A minibinder against a Bacillaceae (2Fe-2S) ferredoxin domain

A lone tryptophan sits on the sheet of this target, a (2Fe-2S) ferredoxin domain-containing protein from Bacillaceae. It belongs to a mostly hydrophobic patch beside an exposed strand edge.

Target sequence: MKQLNHPFTKQLFLCNGKSCSRNGAEDVTKAIRDEIRQVNAEHDIHTTKTLCNGKCQEGPIVIVYPEGIWYGGMTEEGGRKLIERIIGKTEQ

Starting binder, 76 residues: SDYFSENEIDIEVELDKDKRKAKVTIEAKGITEEARKEAQEVAQQIVKENWGESPERLRLQIAIATTFVILAYLQS

The two are predicted to dock like this:
Amino acid sequence: MKQLNHPFTKQLFLCNGKSCSRNGAEDVTKAIRDEIRQVNAEHDIHTTKTLCNGKCQEGPIVIVYPEGIWYGGMTEEGGRKLIERIIGKTEQ
Amino acid sequence: SDYFSENEIDIEVELDKDKRKAKVTIEAKGITEEARKEAQEVAQQIVKENWGESPERLRLQIAIATTFVILAYLQS
Repeated sequence: MKQLNHPFTKQLFLCNGKSCSRNGAEDVTKAIRDEIRQVNAEHDIHTTKTLCNGKCQEGPIVIVYPEGIWYGGMTEEGGRKLIERIIGKTEQ
Repeated sequence: SDYFSENEIDIEVELDKDKRKAKVTIEAKGITEEARKEAQEVAQQIVKENWGESPERLRLQIAIATTFVILAYLQS
């Protein structure tokens, strides 16, 4: 058995509804990915964006691993705050 | 540079729960057709084994599992 070294400490899953007509400029995913870059955390935080062919009833959904915490109704501001919390710079 | 591309995967999940079918379209740096095929097979198996789940839960399960399939293929 060999433990592999991987570069990321967090994995985020970002689920958005594909059928929404909104442009990606207000995309929660873009806000999160931009914030990760802004705070220089690209080596620590991996993201998987998923687009679905239906409407997400609880969406946008963000799941944080390894904790397995699920956030529904995510917003751009909420996403930025989540990243800041992950890196330890955000108040409770 | 190339490391930034490796921290991002985009997945489109087309789920037809009535027919117990899933189609995944995946974009990631360095992805191969072998990795795409494996991810599609995993997605289909998830739908088959979990068809009682809500569409939202199935899509999330698929995104999670296929992410790790892709990362295993792209691991340097």

The binder's first strand pairs with the target's edge from Thr47 to Leu51, while its second helix covers target Phe13, Ile63 and Trp70. All structures and outcomes here are predicted by computer, and none is measured. Each round makes swaps in the template, meaning the best binder so far, and is compared with it.

Round 1. I11M changes a strand residue that rests on target Thr48 and hydrogen-bonds through its backbone to Lys49, Thr50 and Leu51. I64R changes a helix residue lying on target Phe13. Computed binding goes up, and both swaps enter the template. Binder Arg64 keeps Phe13 and also reaches target Tyr65, while Met11 keeps Thr48 and Lys49. The strand loses backbone bonds to target Thr50 and Leu51, so arginine's longer reach across the aromatic rings may be the benefit, though neither swap is tested alone.

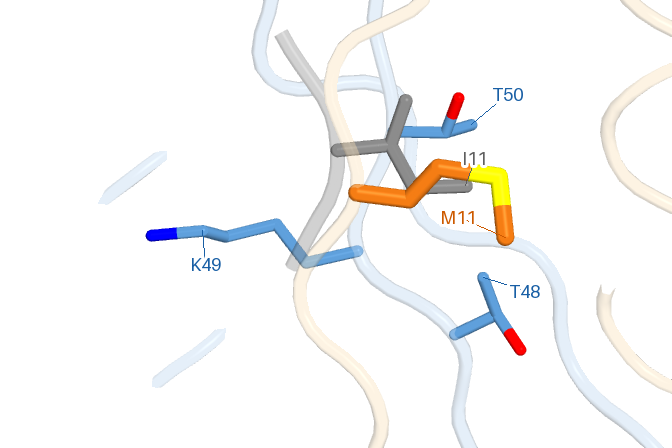
I11M beside target Thr48, Lys49 and Thr50, with the old side chain gray, the new one orange and target residues blue. Dashes in these pictures mark polar contacts in a single prediction; the text follows the consensus of the predictions, so the two can differ.

Round 2. E8Q and D10N neutralize two strand acids: binder Glu8 lies against target Arg33 and forms a salt bridge with Arg37, and Asp10 pairs with Arg33 and Lys49. The variant ranks far lower and is dropped. No reliable bound arrangement emerges. Amides are similar in size to these acids, which suggests that charge matters at one or both positions.

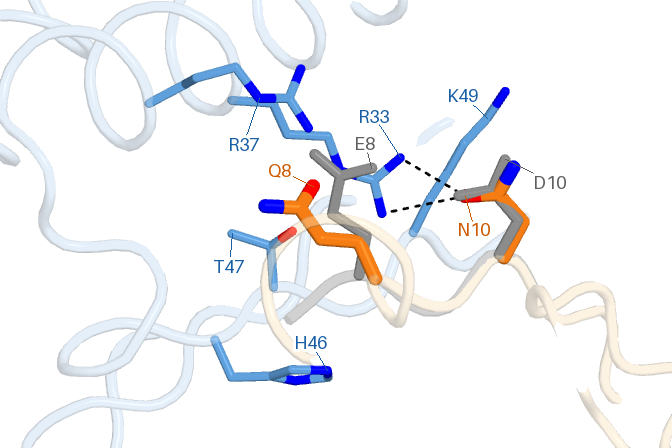
E8Q and D10N near target Arg33, Arg37 and Lys49.

Round 3. E8P replaces the same glutamate, and R57H changes a helix residue without a consistent target contact. The predicted effect is strongly negative, so the template stands. The binder cannot be placed with confidence. Losing the Arg37 salt bridge is a plausible cause, and proline also fits poorly in strands.

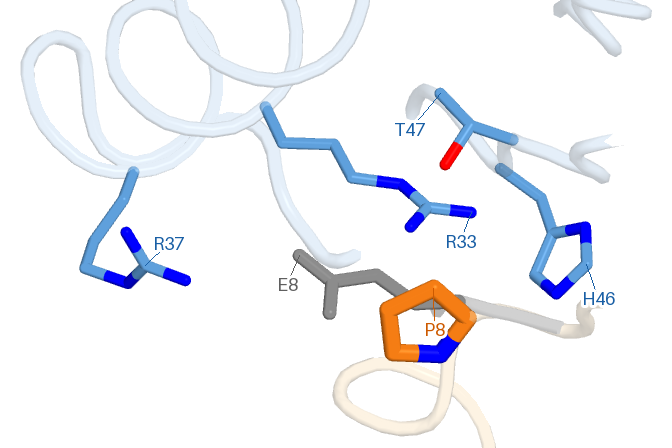
E8P near target Arg33 and Arg37.

Round 4. V13Y enlarges a strand residue that grazes target Thr50 and Leu51, and R59K shortens a helix residue that skims Leu51, Cys52 and Asn53. Computed binding goes down, and neither is kept. Binder Tyr13 presses against Thr50 and Leu51, while Lys59 bonds to the Cys52 backbone and touches Asn53. These added contacts leave the decline unexplained.

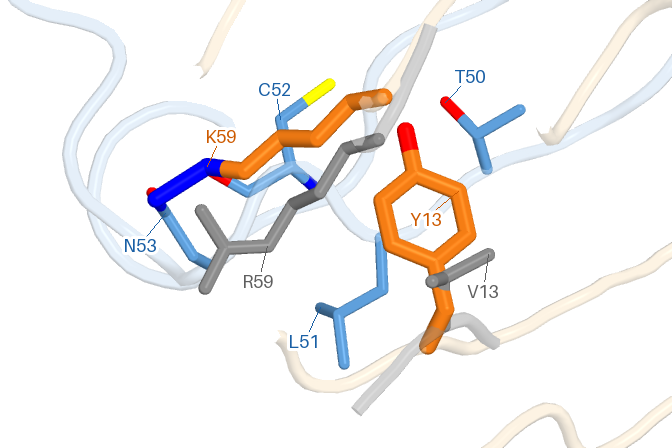
V13Y and R59K beside target Thr50, Leu51, Cys52 and Asn53.

Round 5. I9S shrinks a strand residue nestled against target His46 and Thr48, and Q75E charges one that brushes target Asn5. Together they are predicted to destabilize the complex and are set aside. Binder Ser9 hydrogen-bonds to His46 and Thr48, and Glu75 finds a salt bridge with target Lys2, but binder Thr67 loses its bond to Thr48. The polar contacts may not repay the lost hydrophobic packing.

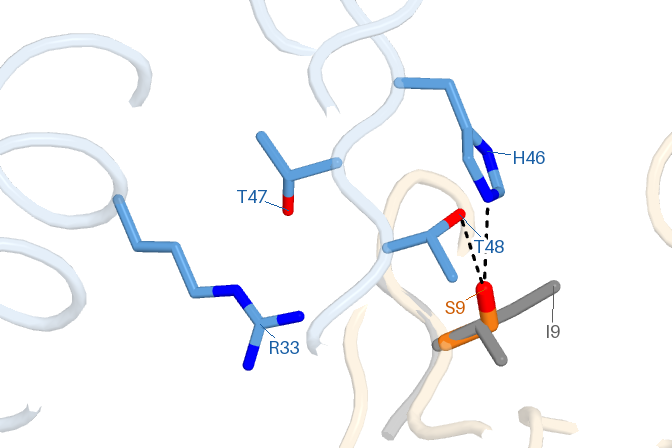
I9S among target Arg33, His46, Thr47 and Thr48.

Round 6. V13I alone adds a carbon to the valine that lightly touches target Thr50 and Leu51. Computed binding goes up sharply, making this the new template. Binder Ile13 settles on Thr50 and restores the backbone pairing with Leu51 lost in round 1. Isoleucine keeps valine's strand-friendly branching and probably fills the gap just enough to steady the paired strands.

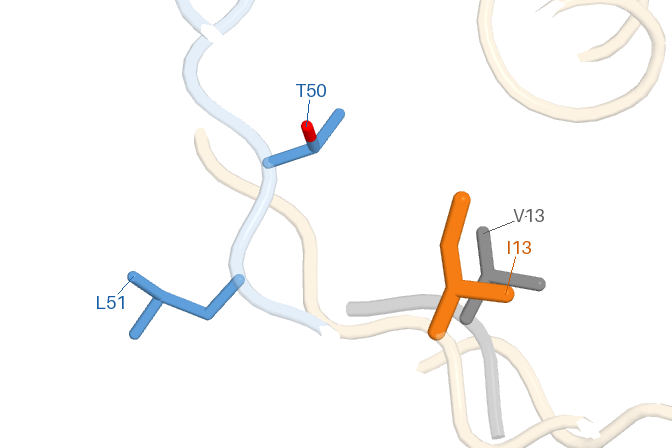
V13I next to target Thr50 and Leu51.

Round 7. E14K reverses the charge of a strand residue at the fringe of target Asn53, and R64S trims the arginine lying across target Phe13 and Tyr65. This design ranks lower and goes no further. Binder Lys14 still only grazes Asn53, while Ser64 keeps Phe13 but loses Tyr65. Reduced aromatic coverage is a likely cost, although the charge reversal could contribute.

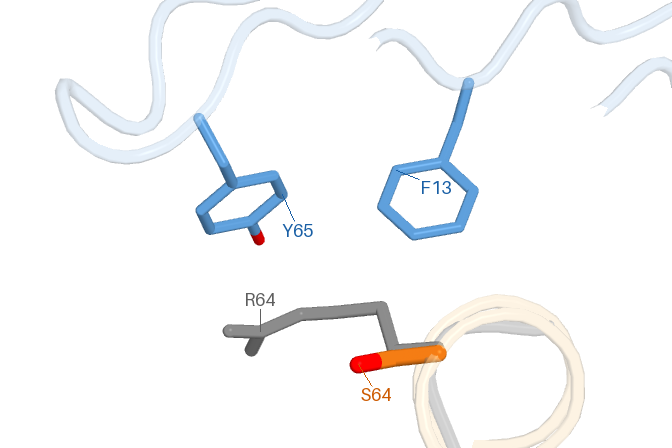
R64S over target Phe13 and Tyr65.

Round 8. W51L alters a binder loop and E56V the second helix, and neither old residue holds a lasting contact with the target. The predicted effect is positive, and the template takes both. The new leucine also lacks a steady contact, but binder Val56 packs against target Trp70. A small nonpolar group plausibly suits that ring better than an acid does, though an indirect contribution from the loop remains possible.

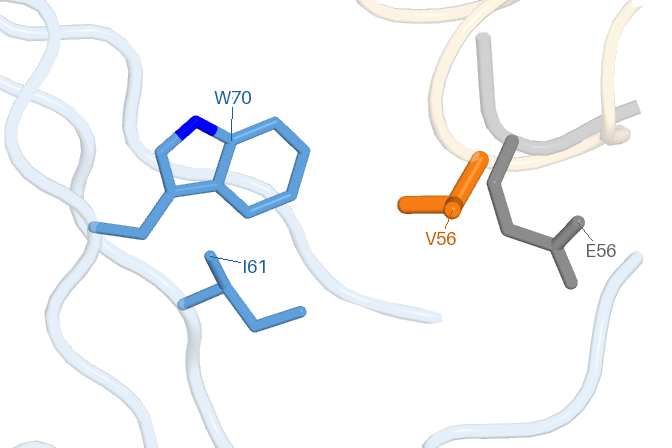
E56V near target Ile61 and Trp70.

Round 9. F68R replaces a helix phenylalanine now resting on target Leu4. Computed binding is essentially unchanged, and the template keeps phenylalanine. Binder Arg68 finds no regular partner, which suggests that the Leu4 contact contributes little.

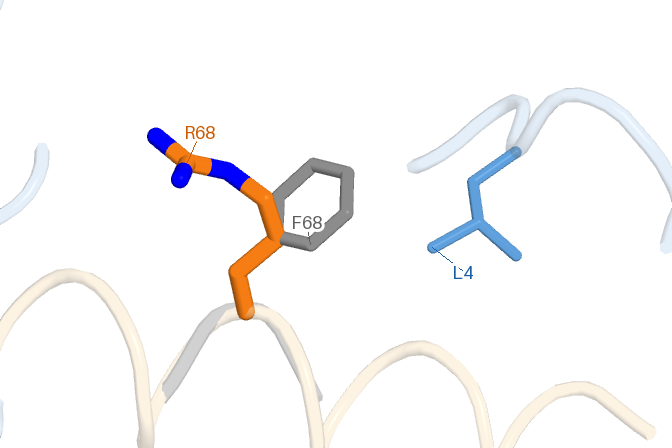
F68R near target Leu4.

Round 10. I9M replaces the isoleucine against target His46 and Thr48, and R57E reverses a helix charge at the edge of target Trp70. The pair ranks lower and is discarded. Binder Met9 retains isoleucine's contacts, while Glu57 has no steady partner. Farther along the strand, binder Met11 and Ile13 lose target Thr50, and Glu12 loses its salt bridge to target Lys18. This loosening may explain the decline.

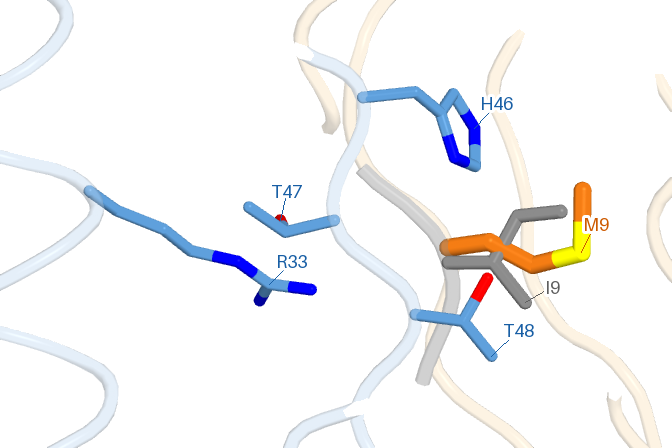
I9M beside target Arg33, His46, Thr47 and Thr48.

Round 11. E8K puts a positive charge where glutamate meets target Arg33 and Arg37, and E14S shortens a residue in faint contact with target Lys18 and Asn53. Computed binding goes down steeply, leaving the template as it is. The prediction settles on no dependable pose. Lysine would both forfeit the salt bridge and face repulsion from the arginines.

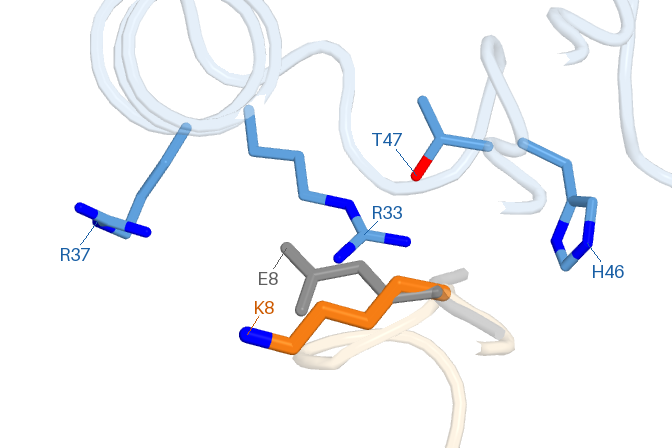
E8K near target Arg33 and Arg37.

Round 12. E12R reverses the acid paired with target Lys18, and L60F enlarges the leucine seated among target Phe13, Ile63, Tyr65 and Trp70. They are predicted to destabilize the complex severely, and neither carries forward. With the binder's placement uncertain, charge repulsion and crowding of the hydrophobic patch are both candidate causes.

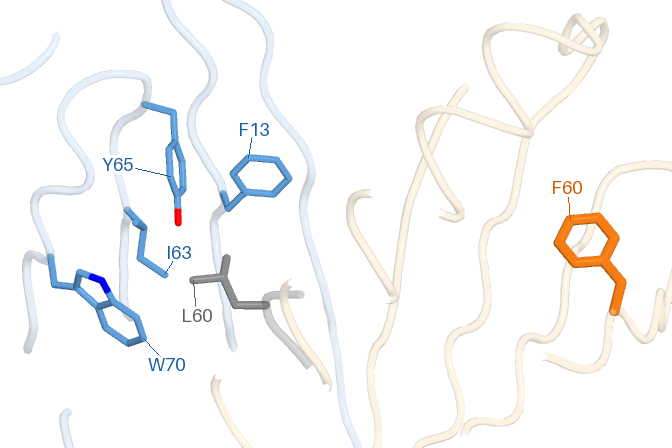
L60F, laid onto the template's pose, among target Phe13, Ile63, Tyr65 and Trp70.

Round 13. N7D charges a loop asparagine that touches target Phe8, Glu42 and His46 and bonds to the backbones of Ile45 and Thr47. E8F replaces the partner of target Arg37 with an aromatic ring. The design ranks much lower and is not adopted. Binder Asp7 is left with a backbone bond to His46, perhaps repelled by Glu42, and the new phenylalanine lies on target Arg33 without a salt bridge. Binder Ile13 and Leu15 also lose target Thr50 and Asn53, respectively, suggesting that the disturbance travels along the strand.

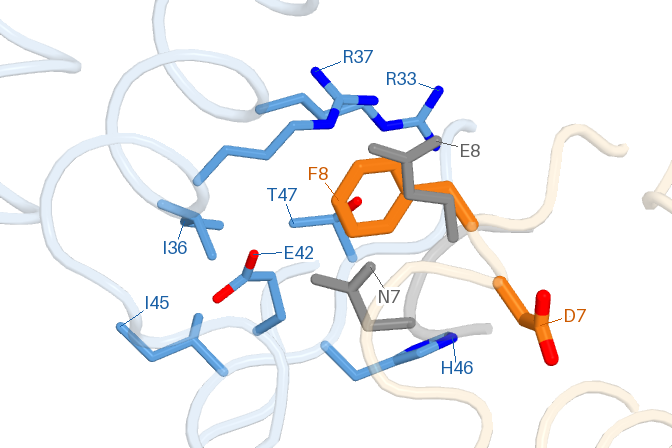
N7D and E8F near target Arg33, Arg37, Glu42, Ile45, His46 and Thr47.

Round 14. I9D puts an acid in place of the isoleucine against target His46 and Thr48, and R64V shortens the arginine over target Phe13 and Tyr65. The predicted effect is large and negative, so the template remains. Binder Val64 still touches both rings. Asp9 bonds to Thr48 but leaves His46, and the strand loses its Lys49 salt bridge and its contacts from Ile13 to target Thr50 and Leu15 to target Asn53. Forcing a charge into a packed position is the likelier problem.

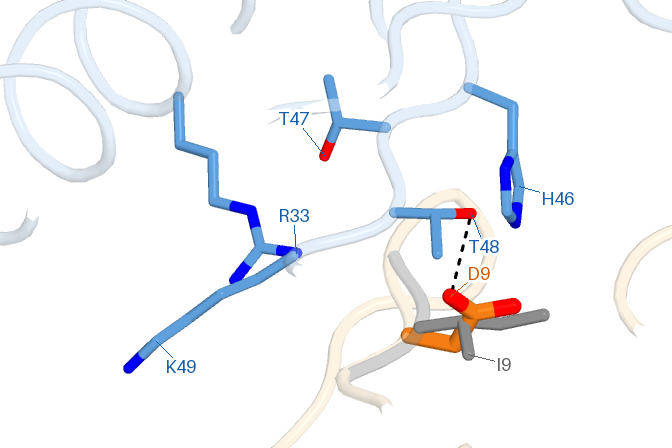
I9D among target Arg33, His46, Thr48 and Lys49.

Round 15. I9M returns at the position facing target His46 and Thr48, now with Q75N, which shortens a glutamine bonded to the backbone of target Asn5. The variant ranks about level, and the template is retained. Binder Met9 again preserves isoleucine's contacts, while Asn75 only brushes target Asn5 and His6. Methionine thus seems tolerable, pointing tentatively to R57E as the cost in round 10.

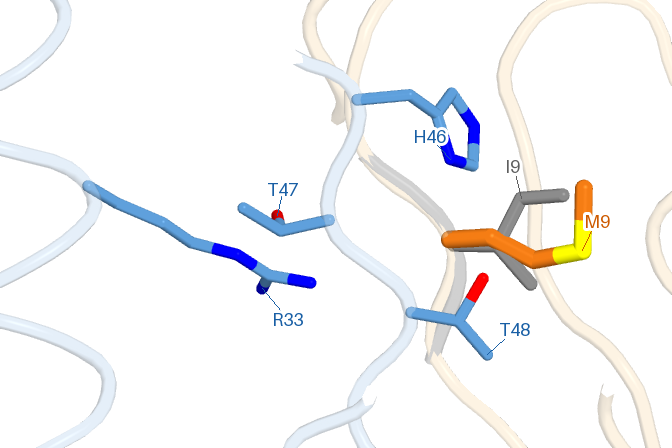
I9M against target His46 and Thr48, with Arg33 and Thr47 nearby.

Round 16. N7K replaces the asparagine fitted among target Phe8, Glu42, Ile45, His46 and Thr47, and L15K changes a strand residue whose backbone bonds to target Asn53. Computed binding goes down heavily, and both swaps are rejected. No trustworthy complex is predicted. Lysine may be unable to reproduce asparagine's compact hydrogen bonding, though L15K could also disturb the binder's fold.

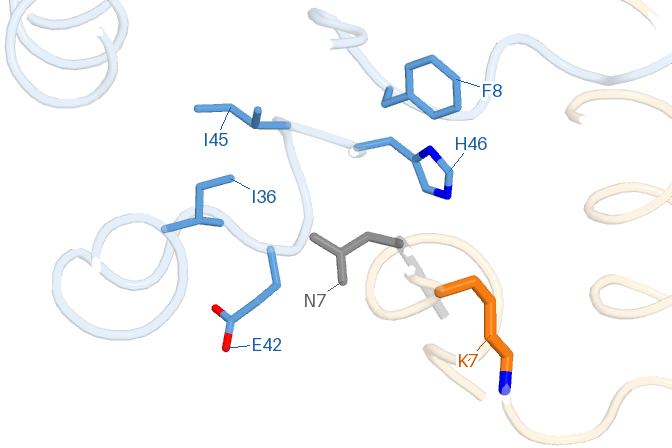
N7K near target Phe8, Glu42, Ile45 and His46.

The best design is the template from round 8, carrying I11M, V13I, W51L, E56V and R64 in place of Ile64 (I64R). It ranks far higher than the start, and its interface is predicted with confidence.

Final sequence: SDYFSENEIDMEIELDKDKRKAKVTIEAKGITEEARKEAQEVAQQIVKENLGESPVRLRLQIARATTFVILAYLQS

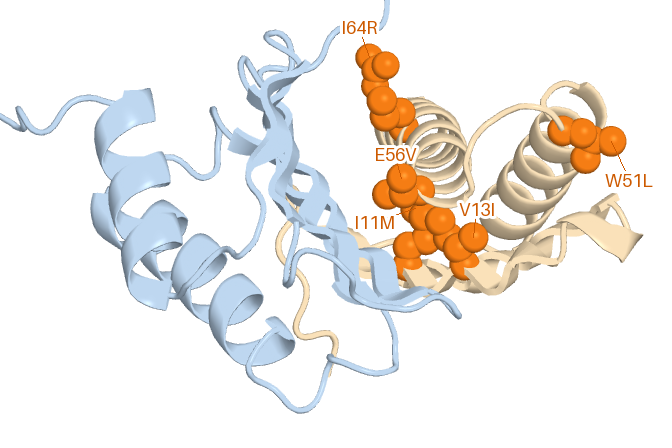
The final complex, with the target pale blue, the binder pale orange and side chains that differ from the start as orange spheres.

The predictions favor a binder strand paired with the target from Thr47 to Asn53. Along the binder, they favor asparagine at 7, a hydrophobic side chain at 9, methionine at 11 and, on the clearest evidence, isoleucine at 13 against target Thr50. Acids at binder positions 8, 10 and 12 complement target Arg33, Arg37, Lys49 and Lys18. On the helix, the favored set is valine at 56, leucine at 60 and arginine at 64, covering target Trp70, Ile63, Tyr65 and Phe13, while position 68 appears permissive.

The predictions disfavor removing those acids, especially Glu8, as well as charged residues at 7, serine or aspartate at 9, and aromatic bulk at 13 or 60. These cautions come from paired swaps, so the blame on any single position remains an inference.